User: How can a small protein grip a site where greasy aromatic rings lie beside acidic side chains and exposed backbone? The target is a glyoxalase, and the binder is a 63-residue minibinder.

Target: MFVNLPVESLPRSVAFFTALGFQFNPVYTDENATCLILGENIFAMLLVKPFFQGFSHKPVCDTASAAETITALAVDSRDEVDALIDKARAAGAQISSEAKDDGFMYQHGFADLDGRLWEIFHSSGTPG

Starting binder: SEREDIRRVMDRVERETGGDPFAEMAVRLLLQAIQRNPDEDEFRLGPYRLVRRDGDLYLEEIQ

Folding the sequences together gives this model.
């Protein structure tokens, strides 16, 4: 799966997601684009706004002031949720005020440097 | 025709890359960009460059 995400500054976004421990596909990286690897067969093409605008007649969404999507990422433990949130905080993300723990799921969110929303979660055990 | 150009470009991508999903995604984005921007003659993404010459579309590899 590929999702195309507009970003204000590609170097800034690369530094941010690198600090979170993500990797990129360097073959599909240039001054306009990079390929962020989110998981097995899960990719985000980070595109500078002028290049992204070429794909749509609609204005590029202002995610600094409006929510459009929330990207939820599953991790393997509660400790990995906390570790990723700590890295996001250190990299300049705005962290949600509280982690949510409802027994089956432990989750915490952040807004990245473009204001886009992420939720990091761990589901313990097999619910059903 | 534009449809024939698109098919030729995508057939080349499949032939040369063995159906690599990154190459297919990159070239599909370039095709969308050039089709939606009739006043532009070139778009680049990663190793690919899509060029409009004399009304026809050509895919070029740049690295």
């Amino acid at each position: 799966m590929f999702v195309n995400l507009p970003v204000e500054s590609l170097p800034r976004s690369v530094a941010f997601f690198t600090a979170l421990g993500f990797q990129f596909n360097p073959v599909y990286t240039d001054e306009n684009a990079t390929c962020l690897i989110l998981g097995e067969n899960i990719f985000a093409m980070l595109l500078v706004k002028p290049f992204f605008q070429g794909f749509s007649h609609k204005p590029v969404c202002d995610t600094a002031s409006a929510a459009e999507t929330i990207t939820a990422l599953a991790v393997d433990s509660r400790d990995e949720v906390d570790a990723l949130i700590d890295k996001a905080r250190a990299a300049g993300a705005q962290i949600s005020s509280e982690a949510k723990d409802d027994g089956f799921m432990y989750q915490h969110g952040f807004a990245d440097l473009d204001g886009r929303l992420w939720e990091i979660f761990h589901s313990s055990g097999t619910p059903g | 025709s534009e449809r024939e150009d698109i098919r030729r470009v995508m057939d080349r991508v499949e032939r040369e890359t063995g159906g690599d999903p990154f190459a297919e995604m990159a070239v599909r984005l370039l095709l969308q960009a050039i089709q939606r921007n009739p006043d532009e003659d070139e778009f680049r993404l990663g190793p690919y460059r899509l060029v409009r010459r004399d009304g026809d579309l050509y895919l070029e590899e740049i690295q």

Expert: It has to cover nonpolar surface while leaving polar groups with partners or water. All structures and binding outcomes here are computed predictions, not measurements.

At the start, the binder's second helix lays Phe22, Met25, Ala26, Leu29 and Ala33 across a surface that includes target Phe2, Tyr28 and Phe55. On the binder's first strand, Leu45 meets target Phe51 and Arg44 forms a salt bridge with target Glu31. Each mutant is made from, and compared with, the best binder so far, called the template.

User: What does R44M do?

Expert: Predicted affinity holds about level, so the template stays. Methionine gives up the salt bridge to target Glu31 and only grazes target Asp30. The ion pair apparently adds little, as is common where water competes for the charges.

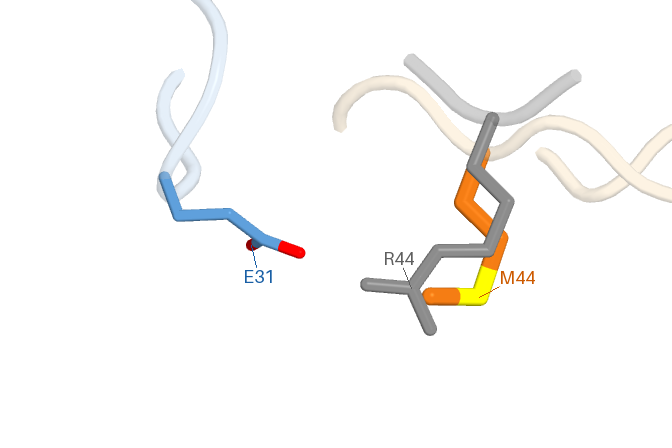
R44M beside target Glu31, with the old side chain gray, the new one orange and target residues blue. Throughout, dashed lines are the polar contacts of just the one model drawn; a bond that most other predictions lack is treated as absent in the text.

User: And L29M/Q32R?

Expert: This mutant is superior by the score and becomes the template. In the second helix, Leu29 rested against target Asn4 and Phe55, whereas Met29 meets target Leu47 and Phe55. Arg32 lies against that same Phe55, which Gln32 only brushed. Long, flexible side chains may fit around the ring better, though neither replacement can be credited alone.

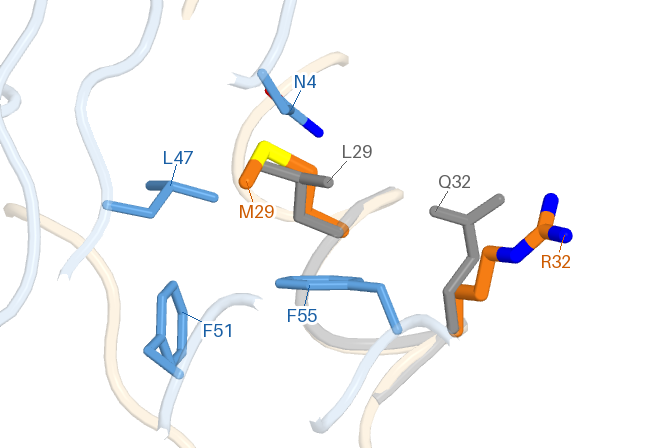
L29M/Q32R with target Asn4, Leu47, Phe51 and Phe55.

User: How does A26V/R44N fare?

Expert: It is predicted to weaken binding and is dropped. Ala26 sat against target Tyr28 and Arg44 paired with target Glu31, but the mutant cannot be placed reliably. Since R44M lost the salt bridge harmlessly, valine crowding the tyrosine is a reasonable suspicion, although asparagine may also contribute.

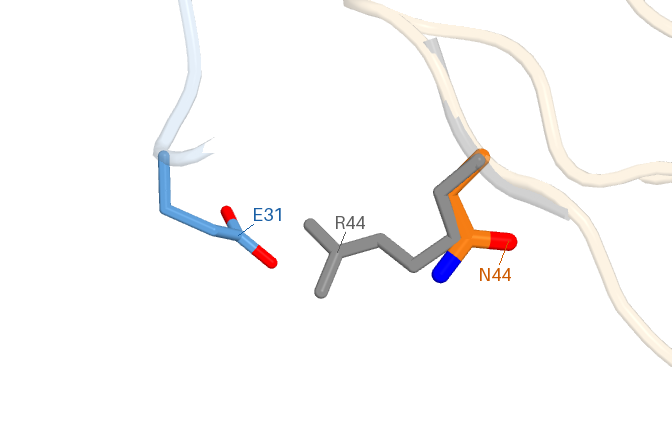
R44N with target Glu31.

User: What about P21E, early in the second helix?

Expert: The score hardly moves, and the template keeps proline. Glutamate rests on target Phe2, which proline only skimmed, while binder Phe22 loses its contact with target Asn25. The gain and loss may cancel.

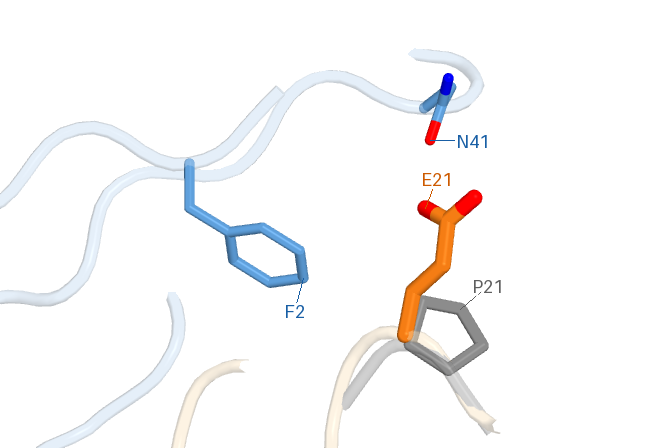
P21E with target Phe2 and Asn41.

User: What happens with D20L/P47M?

Expert: Predicted affinity falls sharply, and neither replacement is kept. Both sit in binder loops, where Asp20 brushed target Tyr28 and Pro47 nestled against target Val27 and Tyr28. No dependable bound structure emerges. Proline's rigid ring may shape its loop for this patch, but losing polar Asp20 could matter too.

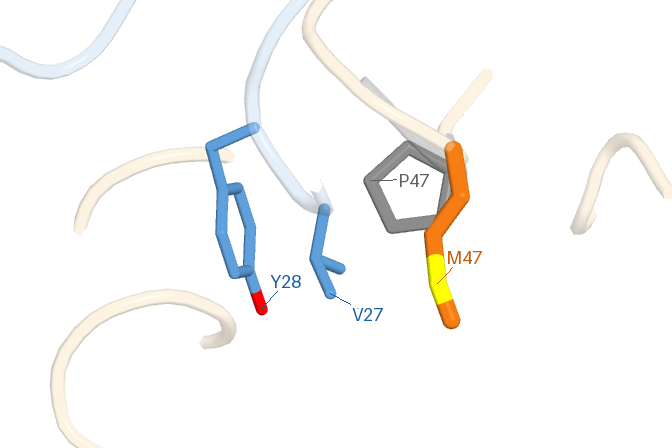
P47M, laid onto the earlier design's pose, with target Val27 and Tyr28.

User: Does M25L change anything?

Expert: It is inferior by the score, so Met25 stays. Leucine touches target Phe2 and Met45, just as methionine does in the template. Binder Arg36 even gains a hydrogen bond to the backbone of target Gly54 and a contact with target His57. These contacts do not explain the decline.

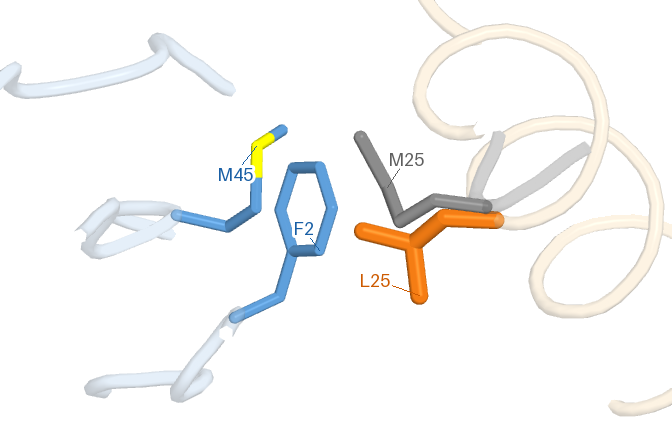
M25L with target Phe2 and Met45.

User: And R44K?

Expert: Predicted binding is essentially unchanged, and the template stands. Lysine preserves the positive charge and the salt bridge to target Glu31, yet fares much like uncharged methionine, again suggesting that the bridge counts for little.

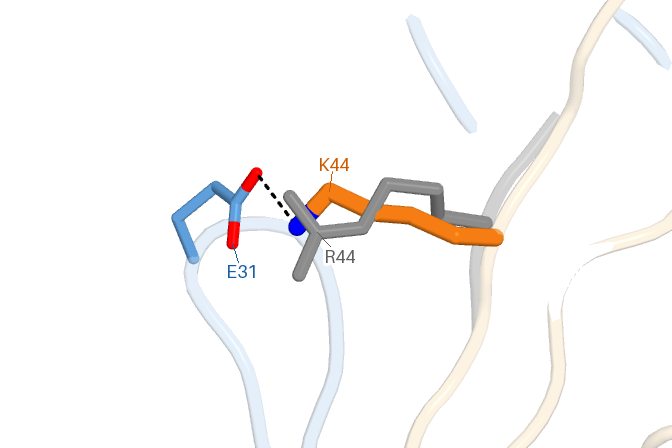
R44K with target Glu31.

User: What comes of M29A/R32S?

Expert: Predicted affinity falls, and the mutant is set aside. Ala29 still touches target Phe55 but no longer reaches target Leu47. Ser32 loses arginine's contact with that phenylalanine and finds no lasting partner. This stretch of helix seems to need enough reach to cover the nonpolar patch.

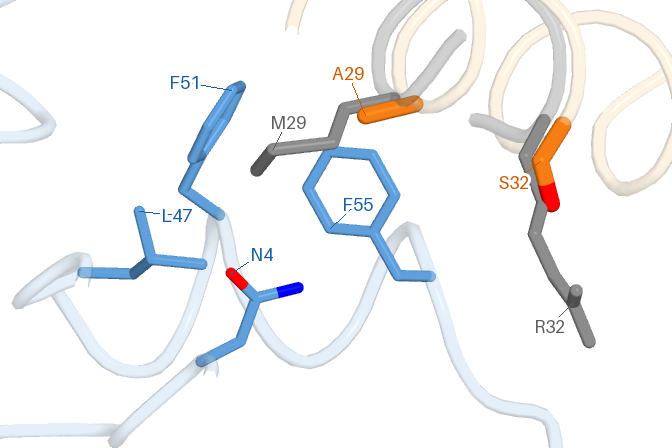
M29A/R32S with target Asn4, Leu47, Phe51 and Phe55.

User: How about M25I/L45I?

Expert: The pair is predicted to weaken binding greatly and is discarded. Met25 lay against target Phe2 and Met45, and Leu45 against target Phe51, but the mutant's placement is too uncertain to read contacts from. Isoleucine is also hydrophobic but branches next to the backbone, so shape may be the problem at either position or both.

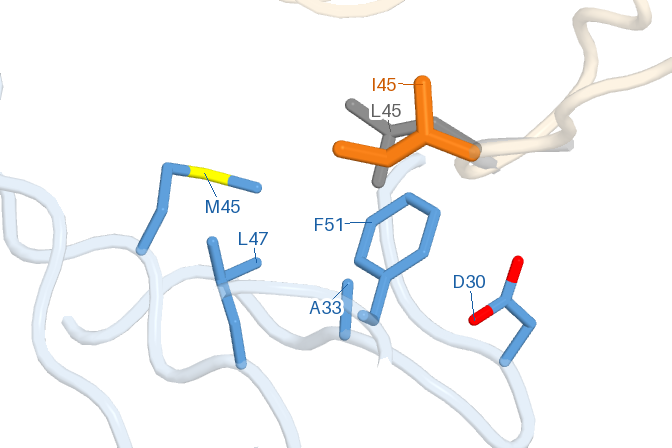
L45I with target Asp30, Ala33, Met45, Leu47 and Phe51.

User: What does R44W give?

Expert: A mutant that is inferior by the score and is not kept. Tryptophan trades the salt bridge for glancing contacts with target Asp30, Glu31 and Phe51. Methionine lost the charge without penalty, so the likelier cause is a bulky ring ill suited to this acidic edge.

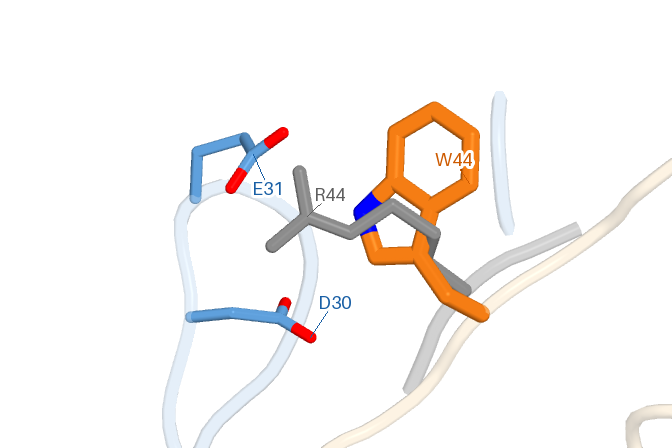
R44W with target Asp30 and Glu31.

User: And D20S/F43H?

Expert: Predicted affinity falls, leaving the template in place. Binder Asp20 only skimmed target Tyr28, and binder Phe43, on the first strand, only skimmed target Phe51. The mutant has no trustworthy docked arrangement. Such faint contacts explain little, and the replacements may instead disturb the binder's own fold.

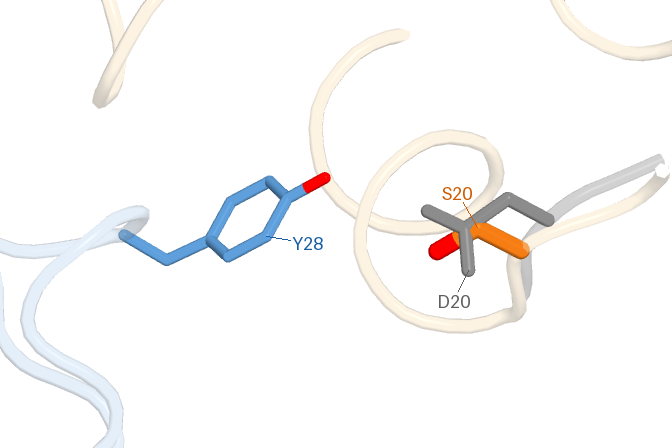
D20S with target Tyr28.

User: What about P21E/R44T?

Expert: By the score it is roughly a tie, so neither is carried forward. Glu21 again settles on target Phe2 more fully than proline, while Thr44 gives up the bridge to target Glu31 and just brushes target Asp30 and Phe51. This fits the neutral results of P21E and R44M.

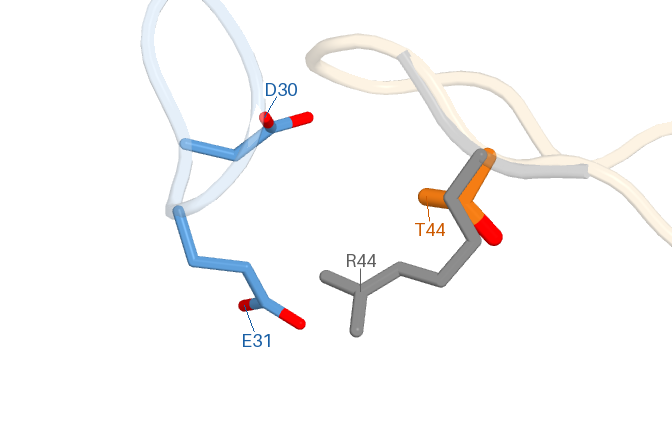
R44T with target Asp30 and Glu31.

User: How does P21Q/R36N compare?

Expert: It is predicted to strengthen binding and becomes the template. Where proline scarcely met target Phe2, Gln21 rests on it and hydrogen bonds to target Asn41. At the helix's other end, Asn36 loses arginine's packing against target Phe55 but keeps the hydrogen bond to its backbone. Glutamate at 21 gained similar packing without benefit, which points to the new hydrogen bond, the compact neutral Asn36, or both.

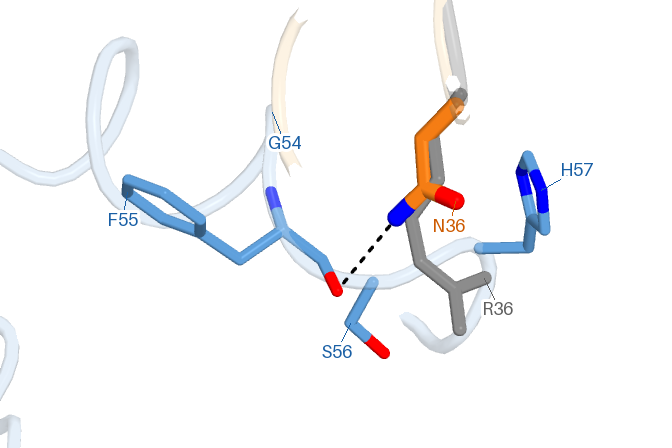
R36N with target Gly54, Phe55, Ser56 and His57.

User: What follows from D20S/Q21S?

Expert: Predicted affinity falls steeply, so Asp20 and Gln21 remain. Ser20 grazes target Tyr28 as aspartate did. Ser21 still meets target Phe2 but lacks the hydrogen bond to target Asn41, perhaps being too short. That may be only part of the cause, since every mutant so far that replaces Asp20 has lost ground.

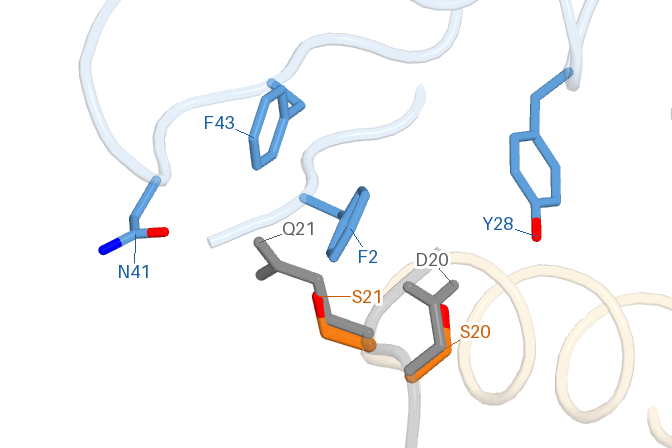
D20S/Q21S with target Phe2, Tyr28, Asn41 and Phe43.

User: And F22D/P47L?

Expert: This mutant is far inferior by the score and is dropped. Binder Phe22 sat among target Phe2, Tyr28, Cys35 and Phe43, and Pro47 against target Val27 and Tyr28. Now no reliable complex is predicted. Burying a carboxylate in a nonpolar pocket is generally costly, though the loss of proline may share the blame.

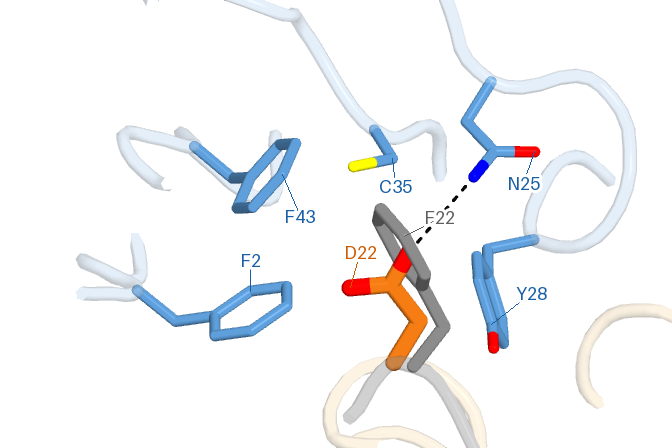
F22D with target Phe2, Asn25, Tyr28, Cys35 and Phe43.

User: What does A33L do?

Expert: Predicted affinity rises, and this mutant becomes the template. From the second helix, Ala33 touched only target Phe55, whereas leucine reaches target Phe51, Gly54 and Phe55. As the sole replacement it earns the credit, probably by filling space beside the two rings and burying more nonpolar surface.

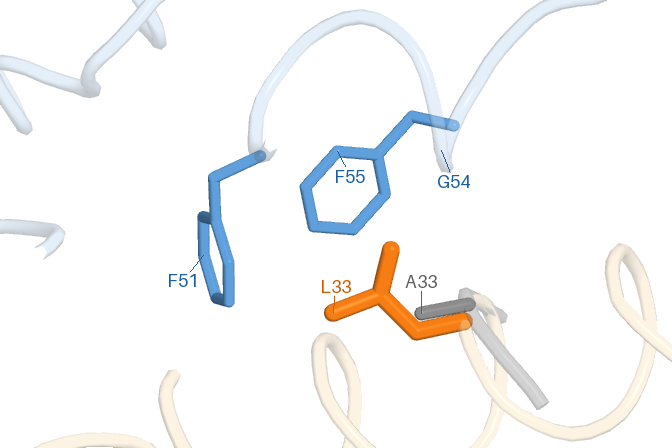
A33L with target Phe51, Gly54 and Phe55.

User: And R44T by itself?

Expert: It makes no appreciable difference to predicted binding, so arginine stays. In this template Arg44 has only glancing contacts with target Asp30, Glu31 and Phe51, and threonine keeps those with the aspartate and phenylalanine. There seems to be little to lose.

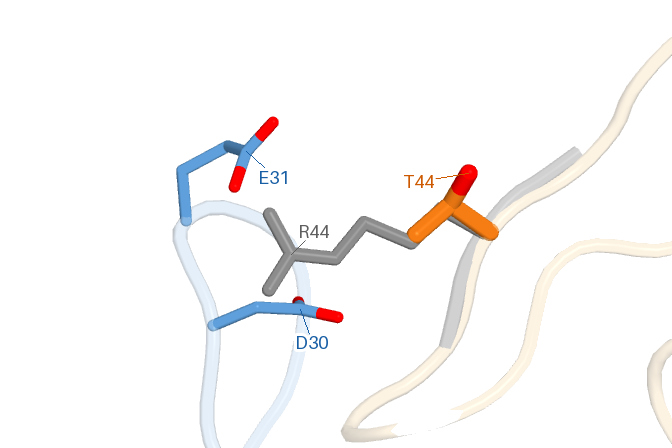
R44T near target Asp30 and Glu31.

User: Which design is best overall?

Expert: The one carrying P21Q/L29M/Q32R/A33L/R36N. It is far superior to the starting binder by the score, and its interface is predicted with confidence.

Final binder: SEREDIRRVMDRVERETGGDQFAEMAVRMLLRLIQNNPDEDEFRLGPYRLVRRDGDLYLEEIQ

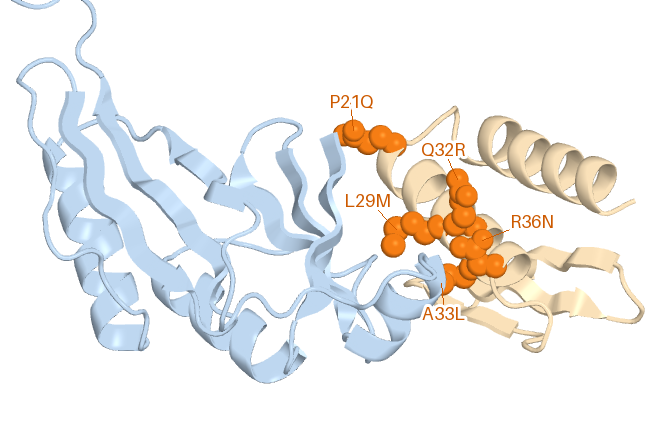
The final complex, with the target pale blue, the binder pale orange and side chains that differ from the start as orange spheres.

User: So what does this target want from a binder?

Expert: The predictions favor a helix whose nonpolar face covers two aromatic patches. Around target Phe2 and Tyr28, they favor aromatic Phe22, flexible Met25 and small Ala26, with Pro47 and Tyr48 alongside. Around target Phe51 and Phe55, they favor the reach of Met29, Arg32 and Leu33, supported by Leu45 on the strand. Of these, only positions 25 and 33 are tested by single replacements, so the other preferences are less certain.

At the rim, the favored design uses neutral amides for hydrogen bonds: Gln21 to target Asn41, and Asn36 and Asn37 to the backbone of target Phe55 and Gly54. Binder Ala23 and Gly46 add backbone hydrogen bonds to target Tyr28 and Asp30. Binder position 44 appears to need no salt bridge, accepting arginine, lysine, methionine or threonine.

The predictions disfavor leucine at 25 and tryptophan at 44. Paired replacements also caution against charge at 22, branching next to the backbone at 25, 26 or 45, short side chains at 21, 29 and 32, and disturbing binder Asp20, Phe43 or Pro47.